Scientist: The site centres on a lysine in a loop, beside a helix bearing phenylalanines and arginines. The target is a DNA polymerase IV (Family X)-like protein from Kosmotoga sp., possibly a single domain: MEKNEKKTVSKLALVRQFEILARLLEIIRENPFKIRAYRFAARIIRNFPKDELNELDIKKLSELKGIGTAVVSKSLEFLEQGKISKLEEVKSLFPNSILKLSIETELPSKIISVLWKDYGIIKPESIVEFLEKHKDAFKIPESEKRKIKELLI

The starting antibody Fv is: VH: EVQLVESGGGLVQPGGSLRLSCAASGFTLSEYVMHWVRQAPGKGLEWVASINLPDGETSYADSVKGRFTISADTSKNTAYLQMNSLRAEDTAVYYCARDGYDEDDDDYYYFLGIQYWGQGTLVTVSS VL: DIQMTQSPSSLSASVGDRVTITCRASQSILDFLAWYQQKPGKAPKLLIYSATTLQSGVPSRFSGSRSGTDFTLTISSLQPEDFATYYCQQYFFKTLTFGQGTKVEIK

Predicted structure:
Amino acid sequence: MEKNEKKTVSKLALVRQFEILARLLEIIRENPFKIRAYRFAARIIRNFPKDELNELDIKKLSELKGIGTAVVSKSLEFLEQGKISKLEEVKSLFPNSILKLSIETELPSKIISVLWKDYGIIKPESIVEFLEKHKDAFKIPESEKRKIKELLI
Amino acid sequence: EVQLVESGGGLVQPGGSLRLSCAASGFTLSEYVMHWVRQAPGKGLEWVASINLPDGETSYADSVKGRFTISADTSKNTAYLQMNSLRAEDTAVYYCARDGYDEDDDDYYYFLGIQYWGQGTLVTVSS
Amino acid sequence: DIQMTQSPSSLSASVGDRVTITCRASQSILDFLAWYQQKPGKAPKLLIYSATTLQSGVPSRFSGSRSGTDFTLTISSLQPEDFATYYCQQYFFKTLTFGQGTKVEIK
């Protein structure tokens, strides 16, 4: 181990890891229980009364309803390694443009699922074109569409 | 429609054993958290045990830890409470219960409290 | 080790009265608090979850509030069917805890 002083991780960084994990699992239509567990974990951790979490803080999460061993072990992994292996694995299933869309925008997960999984759309230009074509059905704000275009193009 | 039907209550001597069953219908048991909650005659509600069926994790009240075991048989859609080394203070109506989930909220997840309760089954521990 | 302290243990009220029941958690439970109504010989019925959210089918005269670790159930205008025992219950920890109950009786 390169660093042996008291390790901590930002609470909000950990929350973001679980928010992203839940969102990506939802987009690929994974088991709803897994999505629910990670989304719930993000919500609970966000309300933890410290901005920085050490190993003991993370282990105490096991006392909370809805927080199982998977959440605790992944949080410890993030503390020790700065990443969650499961999240990196799930990211690798995403085409680059879909991953950017998923992580960097507020587009509803259902819309991304439809666009990618149902219509097979993964190219940046095709994504922008699809969202413009269906803007009324999806109720996407013009500011969000502009953000998406700038992100992908 | 969600229904929970308890059975297996009755009279038992101190030190004895009893197994309660909770037959579930209207939902798939393996997707939920199930509870046993008891109420001694004329007294308040006391949580006894929970099982988070998706991950198999169990939790117990200190008063029953080591004596009671919560379990489920998902092929029968039935939860159980095995009660061993029974004591007079275990005398109560035992309710089977399920957590609520918001199945229609796309943006949500959290538990909705204990939404569904059975009718209860009476356990009497007496000489 | 969390305790849920309800007060009062009982109260007498008339139809139309505003009734307030309080519940205090011995430590923070955020908003993970439920209120139940129970009538004699019946199973409890969920009224409120997440401290303030009304369960589907529960009359709007019921409401919940939170201030830190203090929680309140209010019945704005008591009806004959509201005479019952009320319980708060925390579900923040895996070890669930009910309050002692508050019996609401006809005056």
């Amino acid at each position: 181990m390169e660093k042996n002083e008291k390790k901590t991780v930002s609470k909000l960084a950990l929350v973001r890891q679980f928010e992203i994990l839940a969102r990506l699992l939802e987009i690929i239509r994974e088991n709803p229980f897994k999505i629910r567990a990670y989304r719930f974990a993000a919500r609970i951790i966000r309300n933890f009364p410290k901005d920085e979490l050490n190993e003991l803080d993370i282990k105490k999460l096991s006392e909370l309803k809805g927080i199982g061993t998977a959440v605790v072990s992944k949080s410890l992994e993030f503390l020790e390694q700065g990443k969650i292996s499961k999240l990196e694995e799930v990211k690798s299933l995403f085409p680059n443009s879909i991953l950017k869309l998923s992580i960097e925008t507020e587009l509803p997960s259902k819309i991304i699922s439809v666009l990618w999984k149902d219509y097979g759309i993964i190219k940046p230009e095709s994504i922008v074109e699809f969202l413009e074509k269906h803007k009324d059905a999806f109720k996407i704000p013009e500011s969000e569409k502009r953000k998406i275009k700038e992100l992908l193009i | 429609e969600v229904q929970l039907v308890e059975s297996g209550g009755g009279l038992v001597q101190p030190g004895g054993s009893l197994r309660l069953s909770c037959a579930a219908s209207g939902f798939t048991l393996s997707e939920y958290v199930m509870h046993w909650v008891r109420q001694a005659p004329g007294k308040g509600l006391e949580w006894v045990a929970s099982i988070n069926l998706p991950d198999g994790e169990t939790s117990y009240a200190d008063s029953v830890k080591g004596r009671f075991t919560i379990s489920a048989d998902t092929s029968k859609n039935t939860a159980y409470l095995q009660m061993n080394s029974l004591r007079a203070e275990d005398t109560a109506v035992y309710y089977c219960a399920r957590d609520g989930y918001d199945e229609d909220d796309d943006d949500y997840y959290y538990f909705l409290g204990i939404q569904y309760w059975g009718q209860g089954t009476l356990v009497t521990v007496s000489s | 080790d969390i305790q849920m302290t309800q007060s009062p243990s009982s109260l007498s009220a008339s139809v139309g009265d505003r009734v307030t029941i309080t519940c205090r958690a011995s430590q923070s439970i955020l908003d993970f608090l439920a209120w139940y109504q129970q009538k004699p010989g019946k199973a409890p019925k969920l009224l409120i979850y997440s401290a303030t959210t009304l369960q589907s089918g529960v009359p709007s005269r019921f409401s919940g509030s939170r201030s830190g670790t203090d929680f309140t159930l209010t019945i704005s205008s008591l009806q004959p069917e509201d005479f019952a025992t009320y319980y708060c219950q925390q579900y923040f920890f895996k070890t669930l805890t009910f309050g002692q109950g508050t019996k609401v009786e006809i005056k």

Colleague: That lysine is Lys65. Antibody residues carry VH or VL, all others are the target's, and numbering runs sequentially along each chain. All structures and outcomes here are model predictions, so experiments might disagree.

Scientist: What happens with VH Tyr101Pro and Tyr110Phe?

Colleague: They are predicted to destabilize the complex, and no reliable pose emerges. In the parent, our best design so far, VH Tyr101 rests against Arg36 and VH Tyr110 against Phe40. Proline removes an aromatic ring and constrains CDR-H3, a plausible cost, though the mutations aren't separated.

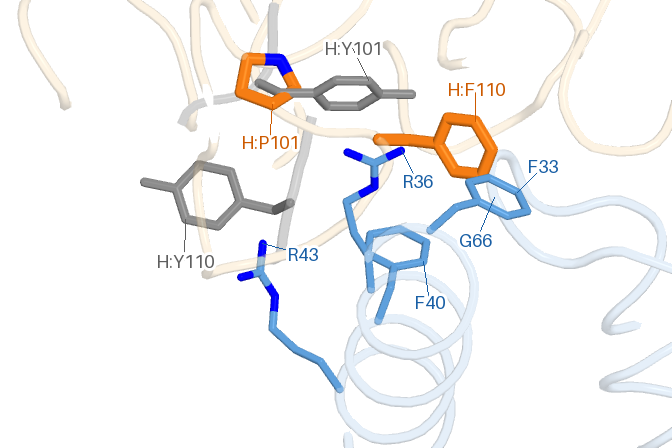
VH Tyr101Pro and Tyr110Phe overlaid on the parent's pose near Arg36 and Phe40, with old side chains gray, new ones orange and target residues blue. Only one of the repeated predictions is pictured each time, with dashes for its possible hydrogen bonds; the text counts only contacts that most of the models share.

Scientist: And VH Glu31Trp with VL Lys94Ala?

Colleague: The modelled interface deteriorates sharply, leaving the placement uncertain. VH Glu31 has a backbone hydrogen bond to Arg36. VL Lys94 lies along Glu63 and Leu64 and hydrogen-bonds to the backbones of Ser62, Glu63 and Ile67. Alanine cannot offer lysine's amine to backbone oxygens, although the bulky tryptophan may also contribute.

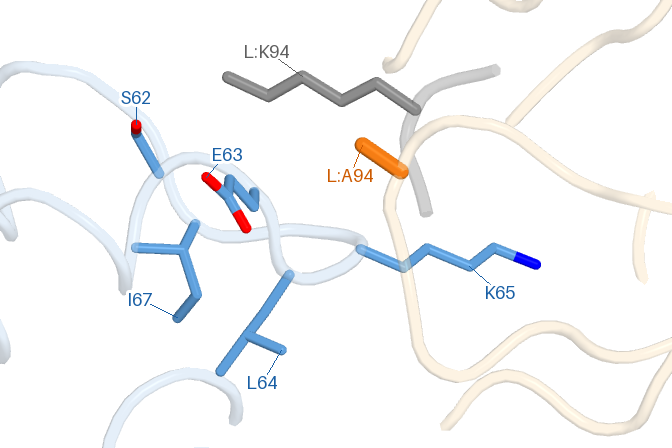
VL Lys94Ala beside Ser62, Glu63, Leu64 and Ile67.

Scientist: How about VH Asp99Arg, Tyr108Leu and Phe111His, plus VL Phe92Leu?

Colleague: That is expected to be a much weaker binder, with no dependable pose. Arginine puts a positive charge where VH Asp99 pairs with Lys65. The phenylalanine rings of VH 111, on Phe40, and VL 92, on Leu64, also go, while VH Tyr108 only grazes Arg43. Repulsion is one possible cause.

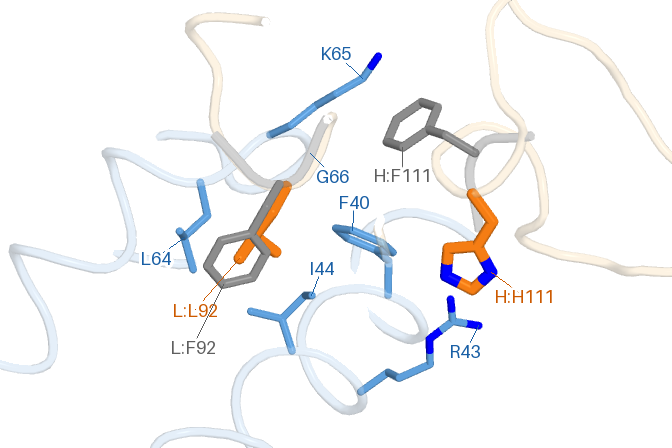
VH Phe111His and VL Phe92Leu overlaid on the parent's pose near Phe40, Leu64 and Lys65.

Scientist: What of VL Phe93Ser and Lys94Ile?

Colleague: The pair is predicted to destabilize the complex severely. Both original residues cover Glu63 and Leu64. Serine offers little surface and isoleucine's side chain cannot hydrogen-bond, so CDR-L3 may lose its hold, but the pose is too uncertain to tell.

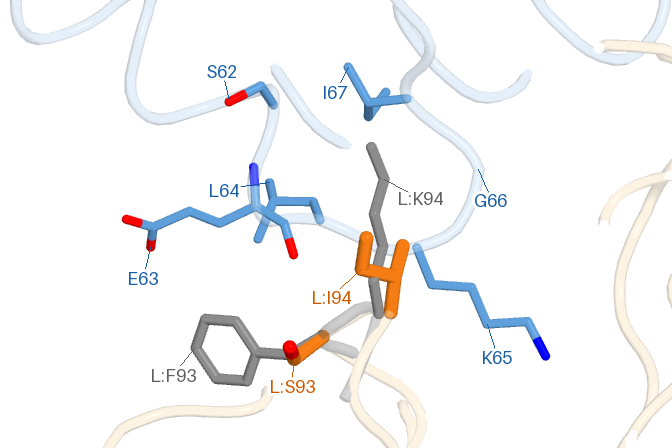
VL Phe93Ser and Lys94Ile overlaid on the parent's pose near Ser62, Glu63 and Leu64.

Scientist: And VH Tyr109Gly alone?

Colleague: The modelled interface is about as good as before. Tyrosine leans on Arg36 and glycine scarcely reaches it, so this ring appears dispensable. The starting design remains the parent.

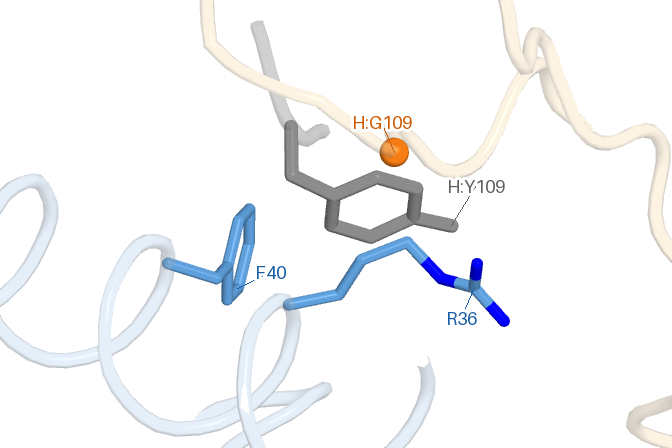
VH Tyr109Gly near Arg36 and Phe40.

Scientist: This step combines VH Val33Asp, Tyr110Phe and Phe111Tyr with VL Phe93Tyr. How does it fare?

Colleague: The modelled interface improves, making this the parent. VH Asp33 forms a salt bridge with Lys65, where valine had no steady contact. VH Tyr111 still covers Phe40 and Lys65, and VL Tyr93 still covers Glu63 and Leu64. VH Phe110 eases off Phe40 as VH Tyr109 meets it, and VH Tyr101 leaves Arg36. The new charge pair is an appealing explanation, but it isn't isolated.

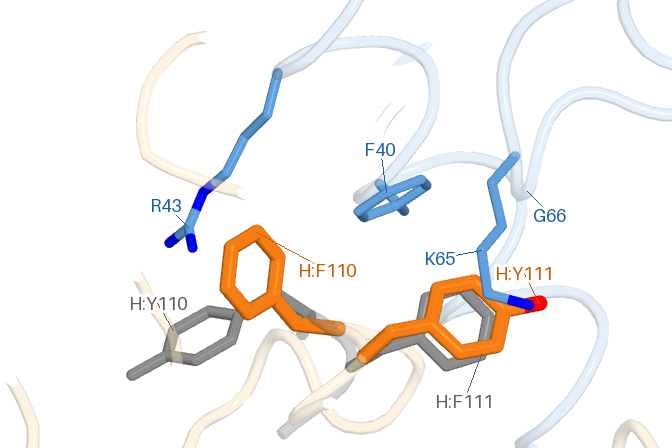
VH Phe111Tyr and Tyr110Phe near Phe40, Arg43 and Lys65.

Scientist: What about VH Asn52Met, Tyr108Gln and Tyr109Trp with VL Lys94Tyr?

Colleague: We expect a far weaker binder, without a trustworthy pose. VH Asn52 has no steady contact in the parent, while VH Tyr108 and Tyr109 both meet Arg36. Losing VL Lys94 is a recurring suspect, since tyrosine probably cannot reproduce its bonds to the target's backbone.

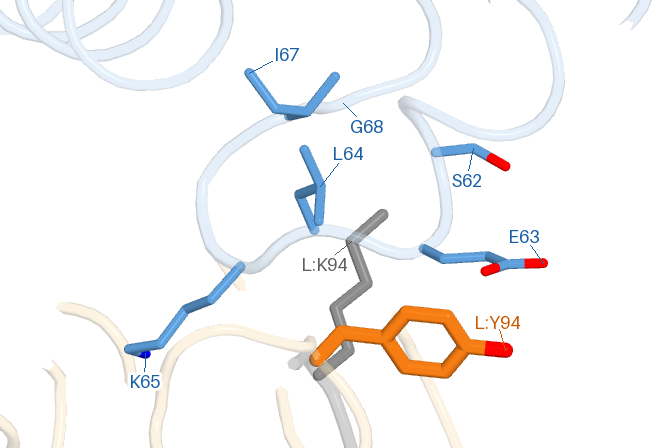
VL Lys94Tyr beside Ser62, Glu63, Leu64 and Ile67.

Scientist: And VH Asp33Gly with VL Tyr93Trp?

Colleague: The modelled interface deteriorates greatly. Tryptophan keeps tyrosine's contacts with Glu63 and Leu64, whereas glycine gives up the salt bridge to Lys65. That points toward the aspartate, though glycine's flexibility or tryptophan's bulk could matter too.

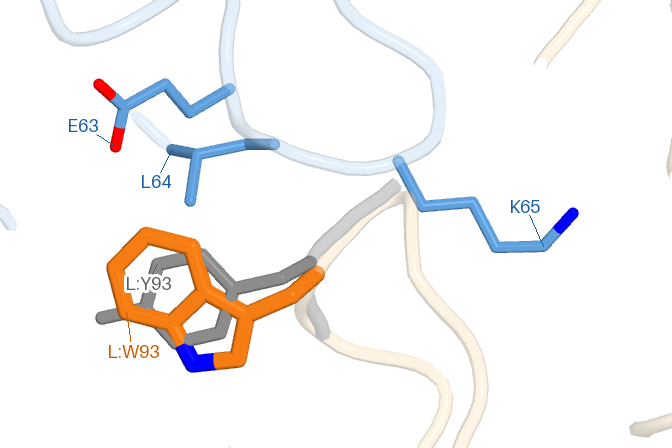
VL Tyr93Trp beside Glu63, Leu64 and Lys65.

Scientist: Suppose we take VH Asp99Leu, Asp107Thr and Tyr108Gln, plus VL Tyr93Phe?

Colleague: These are predicted to destabilize the complex greatly, and no clear pose results. They remove the acids pairing with Lys65 and Arg43, along with the VH Tyr108 ring on Arg36. Phenylalanine at VL 93 fits in the starting design, so the lost charges seem likelier causes.

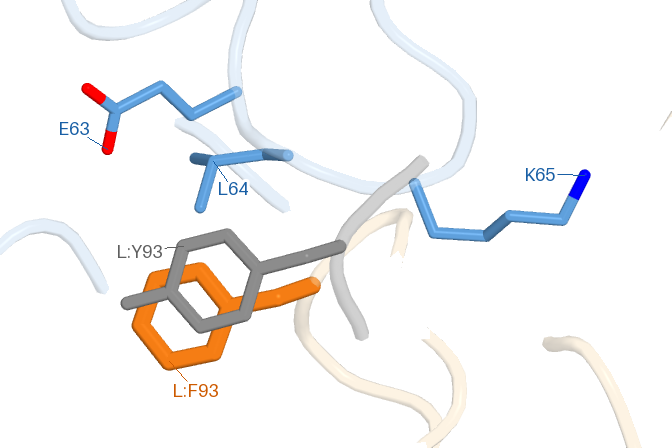
VL Tyr93Phe beside Glu63, Leu64 and Lys65.

Scientist: What do VH Asp55Glu and Tyr108Ala do?

Colleague: Predicted stability hardly changes, so the parent stays. Aspartate only brushes Gly68, while the longer glutamate hydrogen-bonds to the Thr69 backbone. Alanine gives up the packing on Arg36, and VH Tyr109 leaves Phe40. Gains and losses may cancel, or both may be minor.

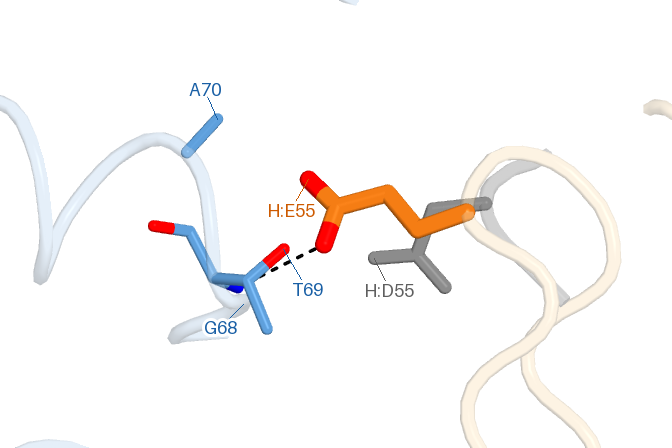
VH Asp55Glu near Gly68, Thr69 and Ala70.

Scientist: And VH Tyr109Met with Phe110Tyr?

Colleague: This is expected to bind about as well as the parent, which we keep. Methionine largely relinquishes tyrosine's contacts with Phe33, Arg36 and Phe40. VH Tyr110 settles against Phe40, and VH Tyr108 shifts from Arg36 to Arg39 and Arg43. Neighbouring rings seem able to compensate.

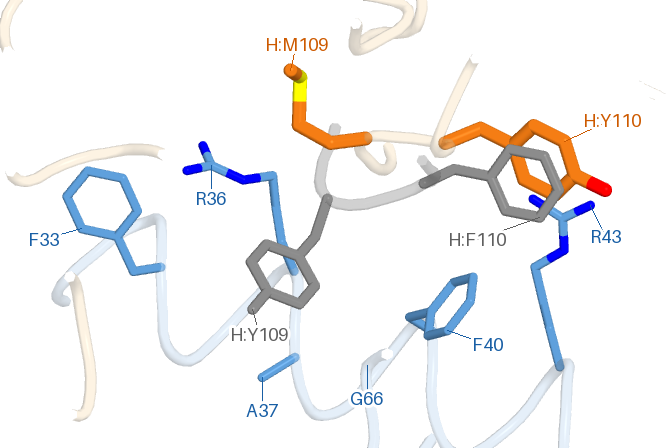
VH Tyr109Met and Phe110Tyr near Phe33, Arg36 and Phe40.

Scientist: How do VH Tyr108Trp and Tyr111Met compare?

Colleague: The modelled interface deteriorates. Tryptophan sits on Arg43 instead of Arg36, and methionine keeps the contacts with Phe40 and Lys65. VL Leu96 reaches Lys65, while VH Tyr109 loses Phe40. Perhaps a flexible chain fits VH 111 less well than a ring, but the contacts don't settle it.

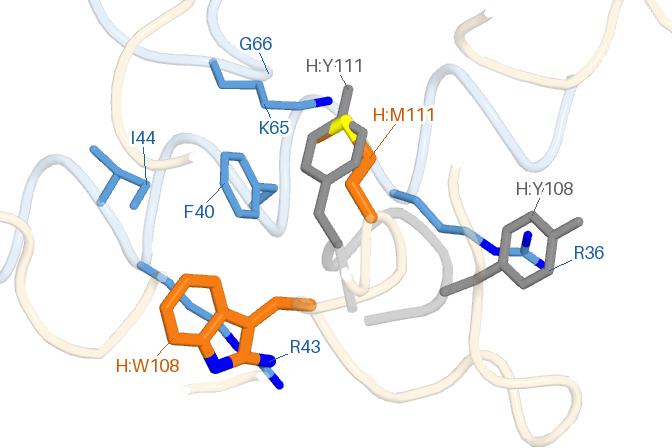
VH Tyr108Trp and Tyr111Met near Arg36, Phe40, Arg43 and Lys65.

Scientist: What about VH Glu31Lys, Asp33Gln, Glu57Met and Tyr111Ile?

Colleague: The result is expected to be a weaker binder. The lysine gains packing on Phe33 and the methionine on Gly68. However, neutral glutamine cannot keep the Lys65 salt bridge, and isoleucine only skims Phe40. Those central losses probably outweigh the peripheral gains.

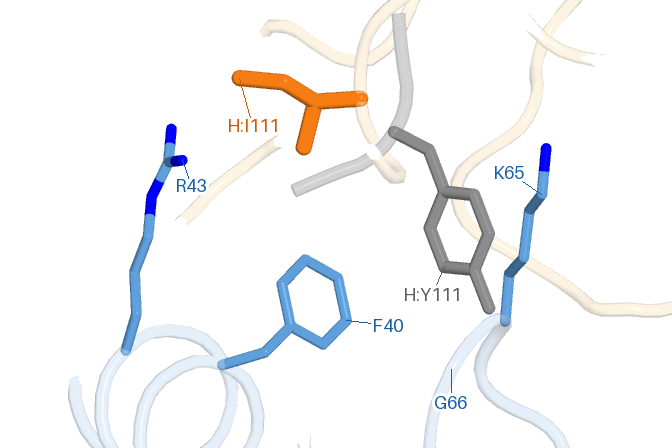
VH Tyr111Ile near Phe40, Arg43 and Lys65.

Scientist: And VL Leu30Arg by itself?

Colleague: It is predicted to stabilize the complex and is carried forward. Leucine simply rests against Asn47, while arginine also hydrogen-bonds to its backbone, so a long donor seems to suit this spot. Other contacts shift too: VH Tyr101 gains Phe40, and VH Phe110 replaces VL Phe32 on Ile44. The benefit belongs to this mutation, though perhaps not solely to its new bond.

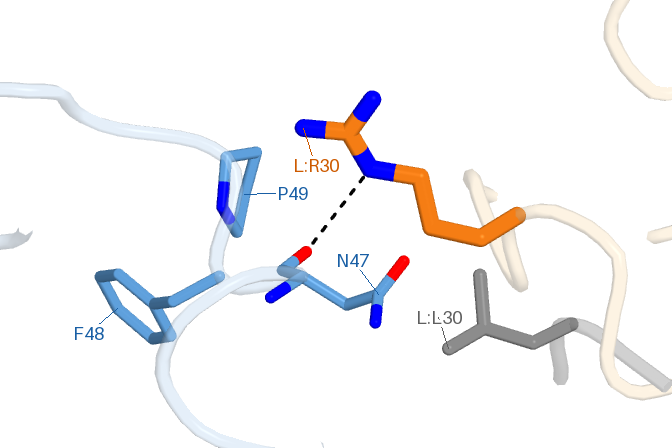
VL Leu30Arg beside Asn47, Phe48 and Pro49.

Scientist: Then VH Asp106Arg, Asp107Gly and Tyr111Trp with VL Tyr93Arg?

Colleague: The modelled interface deteriorates badly. VL Arg93 gains a salt bridge to Glu63 but loses Leu64. Glycine removes the pairing with Arg43, tryptophan stays on Phe40 and Lys65, and VH 106 has no steady contact either way. Making CDR-H3 less acidic against this basic surface is a plausible cost.

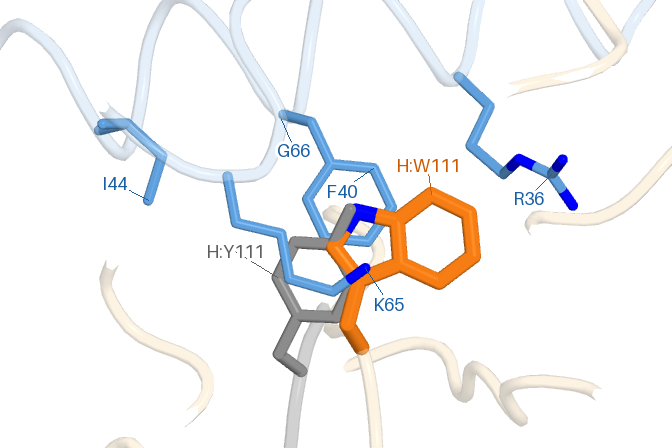
VH Tyr111Trp near Phe40, Lys65 and Gly66.

Scientist: What happens with VH Tyr109Gly and VL Gln55Leu?

Colleague: This is expected to be a stronger binder and becomes the parent. Glycine surrenders the packing on Arg36 and Phe40, and VH Tyr101 and Phe110 also leave Phe40. Meanwhile VH Tyr32 meets Arg36, VH Glu57 hydrogen-bonds to Thr69, and VH Tyr108 forms a backbone hydrogen bond with Arg39. Glycine may let the loop resettle, but alone it made little difference in the starting design. VL 55 has no steady target contact before or after, so the cause remains unclear.

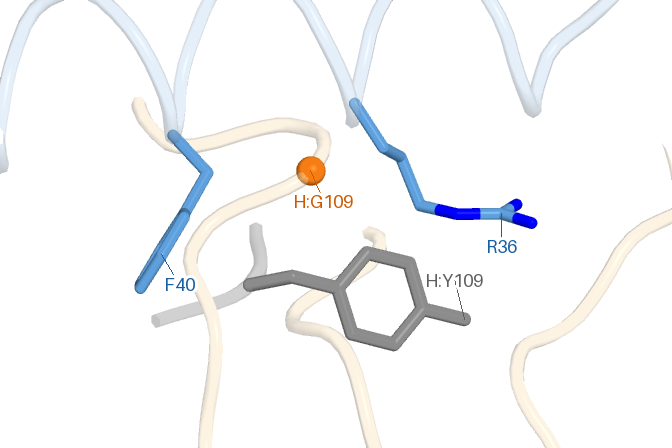
VH Tyr109Gly near Arg36 and Phe40.

Scientist: Which design comes out best overall?

Colleague: That last one, expected to be a much stronger binder than the start, with a confidently modelled interface. It carries VH Val33Asp, Tyr109Gly, Tyr110Phe and Phe111Tyr, plus VL Leu30Arg, Gln55Leu and Phe93Tyr: VH: EVQLVESGGGLVQPGGSLRLSCAASGFTLSEYDMHWVRQAPGKGLEWVASINLPDGETSYADSVKGRFTISADTSKNTAYLQMNSLRAEDTAVYYCARDGYDEDDDDYGFYLGIQYWGQGTLVTVSS VL: DIQMTQSPSSLSASVGDRVTITCRASQSIRDFLAWYQQKPGKAPKLLIYSATTLLSGVPSRFSGSRSGTDFTLTISSLQPEDFATYYCQQYFYKTLTFGQGTKVEIK

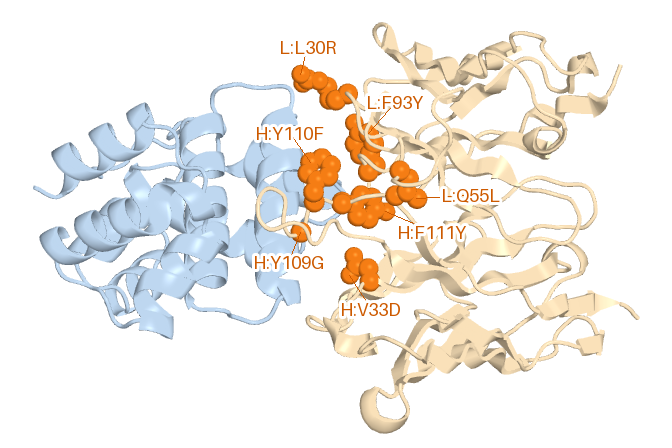
The whole final complex, with the target pale blue, the antibody pale orange and side chains that differ from the start as orange spheres.

Scientist: So what does this target want from a binder?

Colleague: The predictions favor acids at VH 33 and 99 for Lys65, and an acidic CDR-H3 facing Arg43 and Lys110. They favor phenylalanine or tyrosine at VH 111 over Phe40 and Lys65, and at VL 92 and 93 along Leu64. Lysine suits VL 94, bonding to the target's backbone at Ser62 and Ile67, and arginine suits VL 30, beside Asn47. VH 109 needs no ring, and VH 110 accepts phenylalanine or tyrosine.

Most of this is inferred from combined mutations, with VL Arg30 the only gain shown alone. On that evidence, the predictions argue against replacing VL Lys94, putting proline at VH 101 or a nonaromatic residue at VH 111, and neutralizing or reversing the acids around Lys65.